# Refining an antibody Fv against probable cold shock protein A

The surface that this antibody Fv covered on probable cold shock protein A was a β-sheet face rich in aromatic side chains, with charged and polar residues around its rim. Nothing here was measured: the structures and the binding effects are all computational predictions.

Target sequence: MPQGTVKWFNAEKGFGFIAPEDGSADVFVHYTEIQGTGFRTLEENQKVEFEIGHSPKGPQATGVRSL

Starting Fv: VH: QVQLPESGPRLVKPSETLSLTCSVSGEFEGVYWIIDTWIRQHPGKGLEWIGNIDDFLVTEYSPSLKTRLTISIDTSKNQFYLRLNSATAADTAVYYCARIGYGRDAIYGELTKQVVWGQGTTVTVSS VL: DIVMTQSPLSLPVTPGEPASISCRSSQSVLLRPGLNFLDWYLQKPGQSPQLLIYLASNRASGVPDRFSGSGSGTYFTLKISRVEAEDVGVYYCMQSFSAPDTFGQGTKVEIK

In silico complex, binder last:
């Protein structure tokens, strides 16, 4: 599964970008794709594992979880 | 090119529901996240954000309107809707829909934003 | 709620002259260095608003380069290097950092 680092995340609006560790293009993340039981948020520089989902608008992160 | 005509009744009686439709044609290029928004402008006043719904079906509502407000979307028709219950004269305004698209530029990967507004429709709440 | 305060509220201008509008937010709209959730809109007479500047300093597509935005955190400026007659209307700043999204009061730019 792809791994990456949270580039930034706006916790108020619930979106941000993940920089994949392989150096590929940053991937959009919506807070609804963050796994866990608590408040769905991410922190800058947080390490994550995720899948790349494809939509008509392009790739986005799915199943995002903290490492 | 993206266009967003608003439609719906222009005269609403007090206590009835204000209902509007925004019909979207065209597509933003290079966006990853789309947010469909309602804004209103009272006569002679500035702009007031009403709320939005995104393409993950998540809504945000203005706190002052939240208890009377429903925003919804029909992706198969490329339309989104405003429903404001229990209308009063204070709801008289020009209502705008707008589509917001966030993306990233191809060179530096910086966040980009596109916004297109409809032409607006005047709704009067009066006896 | 983040309150957006514009100055001046009325700006009579002579074509060919520069113009400057400021916008102050009651709370920071900066997420990280270089990323401010602050936009500028122009509402020309009888028209709906149109995006001029997004995220503090980026010109929207089709916007002339005489328009520029700057600032960070809680203080932002829109500048028009040489005002043209087509630039009249009401200018609004708007923050989208935190809901509810909020607009400034507007600055009416008109030819004197």
């Amino acid at each position: 599964m792809p791994q990456g680092t949270v580039k930034w995340f706006n916790a108020e609006k619930g979106f941000g970008f993940i920089a994949p560790e392989d150096g590929s293009a940053d991937v959009f993340v919506h807070y609804t794709e963050i796994q866990g039981t608590g408040f769905r948020t991410l922190e800058e520089n947080q390490k994550v594992e995720f899948e790349i989902g494809h939509s008509p608008k392009g790739p986005q992160a799915t199943g995002v979880r903290s490492l | 090119q993206v266009q967003l005509p608003e439609s719906g009744p222009r005269l609403v009686k007090p206590s009835e529901t204000l209902s509007l439709t925004c019909s979207v044609s065209g597509e933003f290029e290079g966006v990853y996240w789309i947010i469909d928004t309602w804004i209103r402008q009272h006569p002679g006043k500035g702009l007031e954000w009403i709320g939005n719904i995104d393409d993950f079906l998540v809504t945000e509502y203005s706190p002052s309107l939240k208890t009377r407000l429903t925003i919804s979307i029909d992706t198969s028709k490329n339309q989104f809707y405003l429903r404001l219950n229990s209308a009063t004269a204070a709801d008289t305004a020009v209502y705008y829909c707008a589509r917001i698209g966030y993306g990233r530029d191809a060179i530096y990967g910086e966040l980009t934003k596109q916004v297109v507004w409809g032409q607006g429709t005047t709704v009067t709440v009066s006896s | 709620d983040i309150v957006m305060t514009q100055s001046p509220l009325s700006l009579p201008v002579t074509p060919g002259e520069p113009a400057s509008i400021s916008c102050r937010s009651s709370q920071s709209v900066l997420l990280r260095p270089g990323l401010n959730f602050l936009d500028w809109y122009l509402q020309k007479p009888g028209q709906s608003p149109q995006l001029l500047i997004y995220l503090a300093s980026n010109r929207a597509s089709g916007v002339p380069d005489r328009f520029s935005g700057s600032g960070s955190g809680t203080y932002f400026t829109l500048k028009i290097s040489r005002v043209e007659a087509e630039d009249v209307g009401v200018y609004y700043c708007m923050q989208s950092f935190s809901a509810p999204d909020t607009f400034g009061q507007g600055t009416k730019v008109e030819i004197k």

Residues are numbered sequentially along each chain, not by an antibody scheme. Binder residues are marked heavy or light, and unmarked ones belong to the target.

In the starting model, light CDR1 gathered around W8, and light CDR3 met N10, E12 and K13. The heavy loops spread over F15, F17, F28 and H30 and reached K57. At each step, mutations were made in the best design so far, the parent, and judged against it.

## 1. Light F37L

Light F37L was predicted to weaken binding severely. This CDR1 phenylalanine had rested against F15, and with leucine in its place the complex could not be modelled with confidence. The ring may have supplied a reach or a flat surface that leucine lacked. The starting design remained the parent.

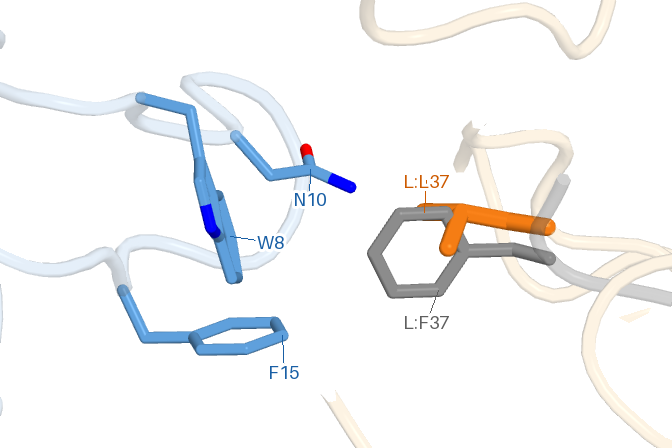
Light F37L, with the old side chain in gray, the new one in orange, and target W8, N10 and F15 in blue. In every panel, a dashed line is a polar contact in that particular model; the text counts only contacts that most of the models share.

## 2. Heavy D55T + light D101N

The heavy D55T + light D101N variant was compared with the parent, and its predicted binding was much worse. Heavy D55 in CDR2 had formed a salt bridge with K57, and light D101 in CDR3 another with K13. No reliable pose emerged. Removing both negative charges was a plausible cause, though their shares could not be separated, and neither mutation was kept.

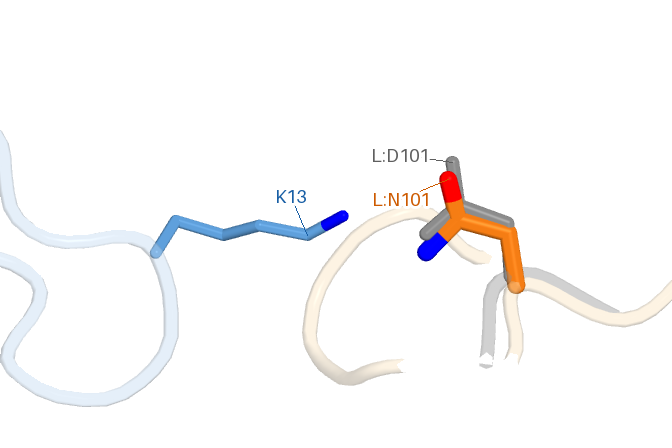
Light D101N beside target K13, with the variant laid onto the parent's pose.

## 3. Heavy V58I + light S96N + light S98R

Heavy V58I + light S96N + light S98R and the parent were predicted to bind about equally. In heavy CDR2, the larger isoleucine touched Y31 and T32, where valine had touched H30 and Y31. In CDR3, light N96 only grazed K13, as serine had, while light R98 stayed against E12 without serine's hydrogen bond. Heavy Y102 also came off F15. With no net gain, the parent stayed.

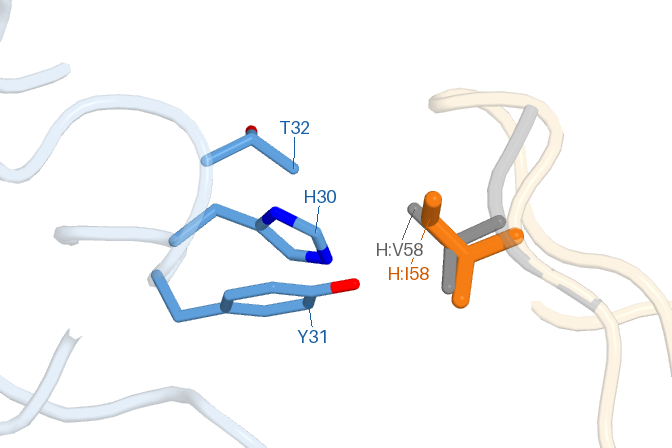
Heavy V58I with target H30, Y31 and T32.

## 4. Heavy L111M + light L35V + light D101F

The computed effect of heavy L111M + light L35V + light D101F was strongly detrimental. In the parent, heavy L111 in CDR3 lay across W8, F15 and F17, light L35 in CDR1 touched W8, and light D101 paired with K13. Disturbing aromatic packing and a salt bridge together may have been too much, but there was no trustworthy pose to inspect. The variant was dropped.

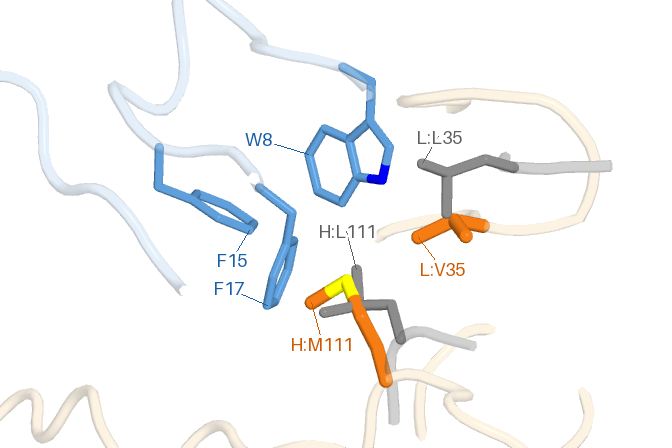
Heavy L111M and light L35V with target W8, F15 and F17.

## 5. Light L31Y

The modelled interaction suffered badly with light L31Y. The CDR1 leucine had fitted against W8, F9 and N10, whereas the variant could not be placed confidently. A longer, rigid ring was perhaps hard to accommodate along that strand, and leucine was retained.

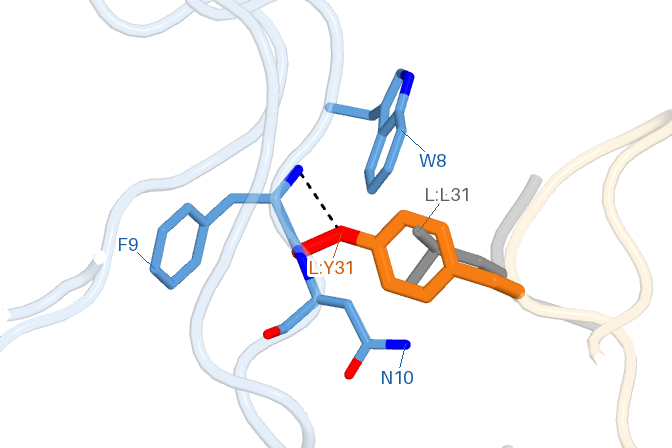
Light L31Y with target W8, F9 and N10.

## 6. Heavy W33L + heavy D54L + light F97K

Heavy W33L + heavy D54L + light F97K greatly weakened predicted binding. In CDR1, heavy L33 kept tryptophan's contacts with F15 and F28 but exchanged H30 for F17. In CDR2, heavy L54 lay against F15, unable to make aspartate's hydrogen bond to H30. Light K97 in CDR3 preserved the backbone hydrogen bond to N10.

Heavy Y32 also lost F28, and heavy F56 lost both F28 and H30. The losses clustered around H30, suggesting that this patch mattered, though no single mutation could be blamed. The parent was unchanged.

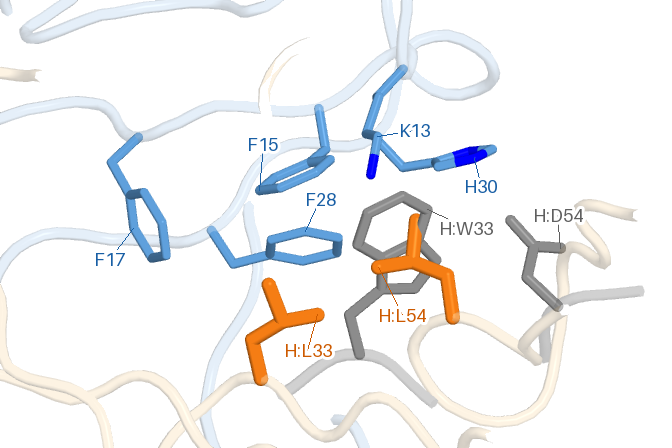
Heavy W33L and heavy D54L with target K13, F15, F17, F28 and H30.

## 7. Heavy F56L

Set against the parent, heavy F56L was judged worse in predicted binding. The CDR2 phenylalanine had spanned F28, H30 and Q60, while leucine reached only H30. The site apparently needed the breadth of a ring, and the mutation was discarded.

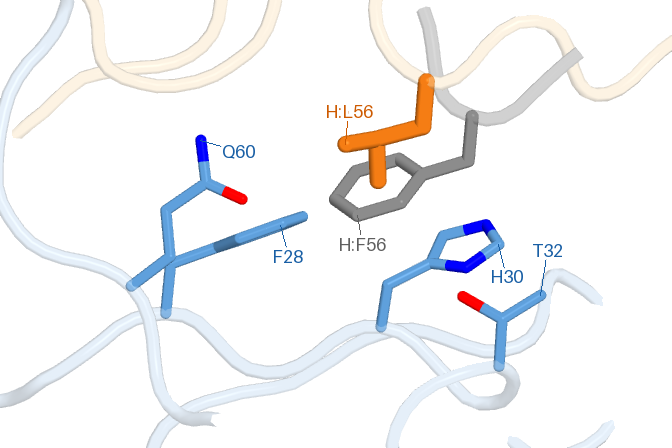
Heavy F56L with target F28, H30, T32 and Q60.

## 8. Heavy W33L

Heavy W33L alone was predicted to bind tighter than the parent, and it became the new parent. Leucine held on to F15 and F28 and gave up H30. A lost contact does not explain a gain, although the smaller side chain may have settled more easily against the two phenylalanines. The result suggested that the penalty in step 6 came from the other mutations or from the combination.

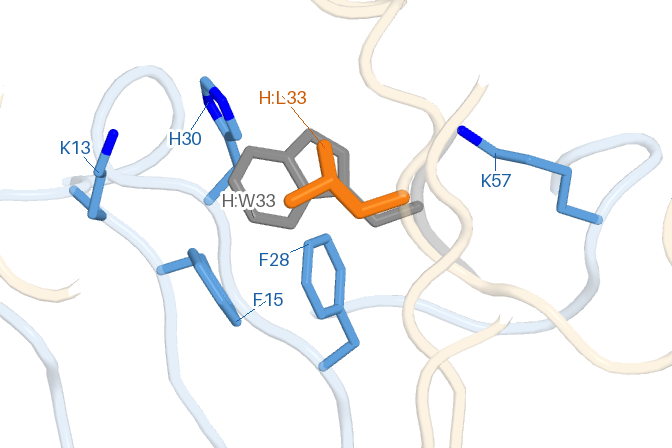
Heavy W33L with target K13, F15, F28, H30 and K57.

## 9. Light F97Q

The effect of light F97Q on computed binding was roughly neutral. Phenylalanine had bonded to N10 through the backbone, and glutamine also made a hydrogen bond to N10, so the ring seemed dispensable. Neighbouring light S98 lost its hydrogen bond to E12. The mutation was not carried forward.

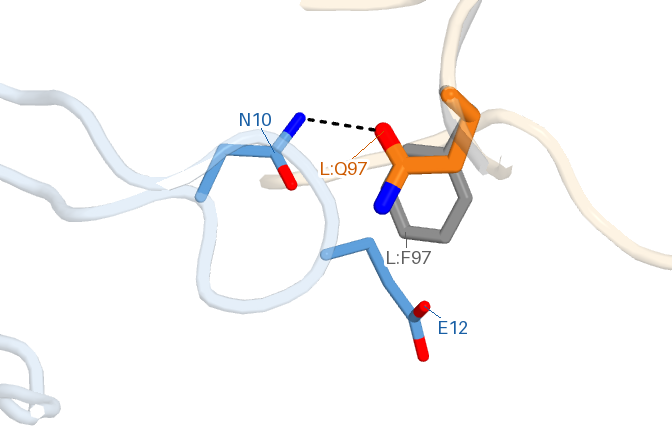
Light F97Q with target N10 and E12.

## 10. Heavy Y32R + heavy L111F + light S98G

With heavy Y32R + heavy L111F + light S98G, the predicted interaction suffered. Heavy Y32 in CDR1 had been touching F17 and F28; arginine kept F28 and bonded to the backbone of K57. Heavy F111 covered W8, F15 and F17, where this parent's leucine touched only W8. Light G98 gave up serine's packing and hydrogen bond with E12, merely brushing E12 and K13. The added contacts evidently did not offset the costs, and the parent stood.

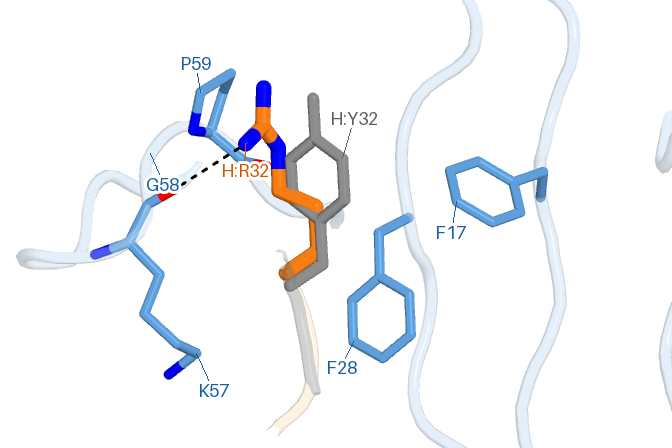
Heavy Y32R with target F17, F28, K57, G58 and P59.

## 11. Light S98N

Light S98N weakened modelled binding and was not kept. Asparagine still lay against E12 but lacked serine's hydrogen bond. That loss was unlikely to be the whole cause, since it had also occurred in steps 3 and 9 at no net cost. Here light F37 also left W8 and light F97 lost its backbone bond to N10, suggesting a wider shift of the light loops.

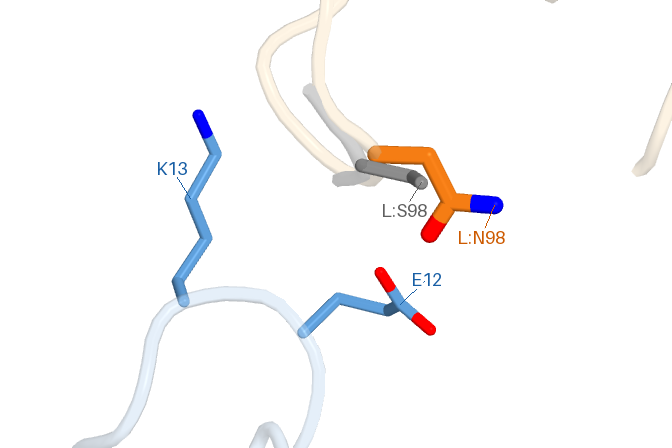
Light S98N with target E12 and K13.

## 12. Light L35F

The light L35F variant was weighed against the parent, and its predicted binding came out worse. Phenylalanine touched W8 as leucine had, but light F37 lost its own contact there. Elsewhere, heavy R104 gained a hydrogen bond to the D26 backbone. The bigger ring may have crowded its neighbour off the tryptophan, and leucine stayed.

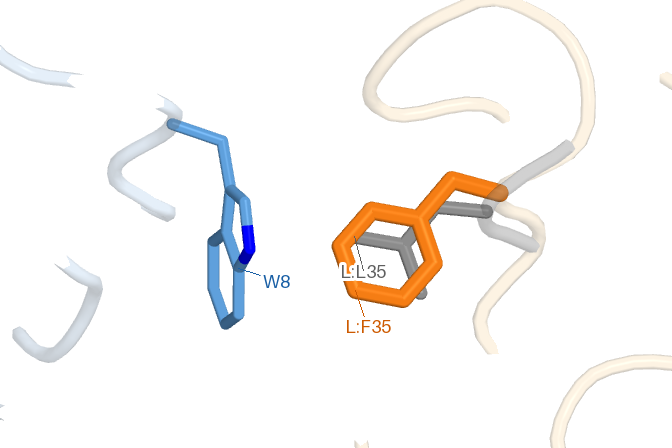
Light L35F with target W8.

## 13. Heavy Y32D + heavy E60F

Relative to the parent, heavy Y32D + heavy E60F was expected to bind tighter, and both mutations were carried forward. Heavy D32 remained against F17 and F28 and added a backbone hydrogen bond with Q60. In CDR2, heavy F60 replaced glutamate's salt bridge to K13 with packing, which lysine's long aliphatic stem can support.

Heavy R104 gained a hydrogen bond to the D26 backbone, and light S96 a backbone bond to K13, while heavy F56 lost Q60 and light F37 lost F15. The gain may have come from this broader resettling and could not be assigned to either mutation.

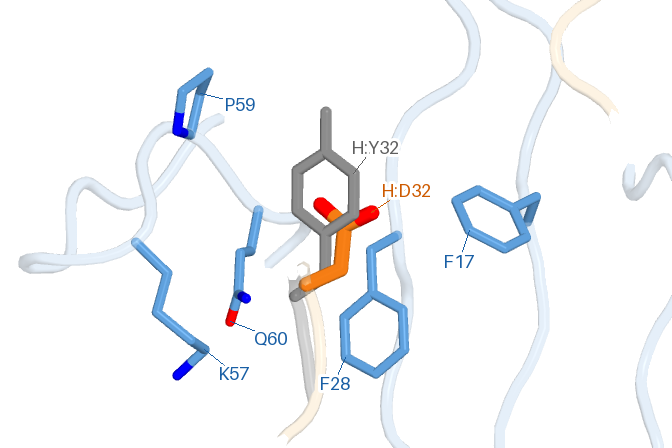
Heavy Y32D with target F17, F28, K57, P59 and Q60.

## 14. Heavy F56Y + heavy R104L + light P100T

The predicted effect of heavy F56Y + heavy R104L + light P100T was favorable, making this variant the parent. Heavy Y56 kept a ring on F28 and H30 and now both touched and hydrogen-bonded to Q60. In CDR3, heavy L104 stayed on F17 without arginine's bond to D26. Light T100, also in CDR3, made no lasting target contact, and nor had proline.

Backbone bonds appeared from light S98 to K13 and from light A99 to E12. Meanwhile, heavy F60 left K13, light S96 lost its bond to K13, and light S98 lost its bond to E12. The tyrosine hydroxyl was an appealing explanation, but it was not tested alone.

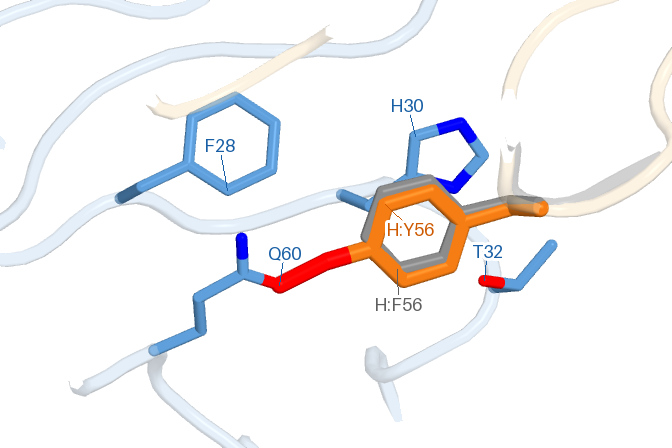
Heavy F56Y with target F28, H30, T32 and Q60.

## 15. Heavy L57G + light F97L

The computed interaction was essentially unaffected by heavy L57G + light F97L. Heavy position 57 in CDR2 had no persistent target contact with either residue, and light L97 kept the backbone bond to N10, again suggesting that the side chain mattered little there. Heavy F60 and light S96 regained their contacts with K13 without a clear benefit, so the parent was retained.

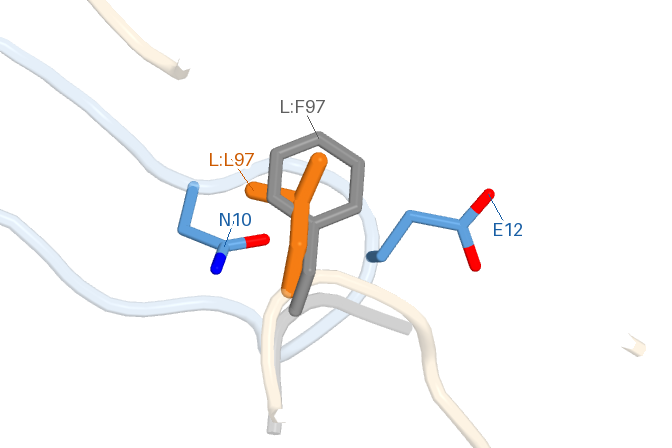
Light F97L with target N10 and E12.

## 16. Light L31Y + light A99I

Light L31Y + light A99I sharply weakened predicted binding and was dropped. Light Y31 kept leucine's contacts with W8, F9 and N10 and even added hydrogen bonds to the F9 and N10 backbone. However, light I99 in CDR3 lost alanine's backbone bond and only skimmed E12. Light F37 left W8, light F97 lost its bond to N10, and heavy I34 left K57. Taken with step 5, this suggested that tyrosine fitted only at the expense of other contacts, although light A99I may have contributed.

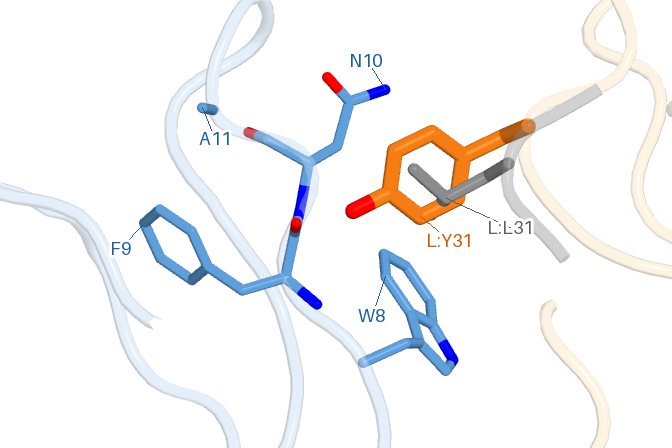
Light L31Y with target W8, F9, N10 and A11.

## 17. Heavy D54N + light F37I

Compared with the parent, heavy D54N + light F37I was judged far worse in modelled binding. Heavy N54 preserved the hydrogen bond to H30, whereas light I37 lost phenylalanine's hold on W8 and light L31 slipped off F9. As in step 1, the missing ring was the likely cause, though removing the heavy-chain charge could also have mattered. Neither mutation was kept.

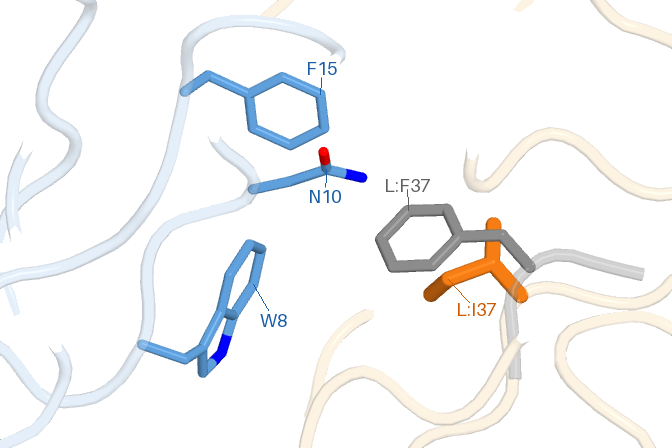
Light F37I with target W8, N10 and F15.

## The final design and what the target wants

The best design was the one from step 14, carrying heavy Y32D + heavy W33L + heavy F56Y + heavy E60F + heavy R104L + light P100T. It was predicted to bind far better than the start, and its interface was modelled with confidence.

Final Fv: VH: QVQLPESGPRLVKPSETLSLTCSVSGEFEGVDLIIDTWIRQHPGKGLEWIGNIDDYLVTFYSPSLKTRLTISIDTSKNQFYLRLNSATAADTAVYYCARIGYGLDAIYGELTKQVVWGQGTTVTVSS VL: DIVMTQSPLSLPVTPGEPASISCRSSQSVLLRPGLNFLDWYLQKPGQSPQLLIYLASNRASGVPDRFSGSGSGTYFTLKISRVEAEDVGVYYCMQSFSATDTFGQGTKVEIK

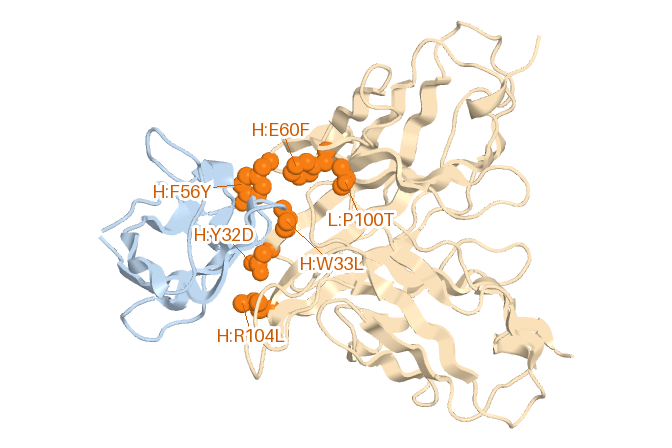
The whole final complex, with the target in pale blue, the binder in pale orange, and side chains that differ from the start as orange spheres.

Over the aromatic face, the predictions favored side chains matched in size to each site. On F15 and F28, leucine served better than tryptophan at heavy 33, the only gain traced to a single mutation. Heavy 56 needed a ring across F28 and H30, and tyrosine could also bond to Q60. Around W8, they favored leucines at light 31 and 35 beside phenylalanine at light 37. Heavy D32, heavy F60, heavy L104 and light T100 were supported only as parts of combinations.

At the rim, the favored designs kept complementary charges, with heavy D55 on K57, light D101 on K13 and the unvaried light R32 on E44. They also kept heavy D54 bonded to H30 and serine at light 98, while light 97 tolerated quite different side chains.

The predictions argued against aromatic bulk at light 31 or 35, against aliphatic replacements at light 37 or heavy 56, and against neutralizing heavy D55 and light D101 together. A mutation that added contacts of its own could still accompany weaker predicted binding, so its fit with the neighbouring loops deserved as much attention as its fit with the target.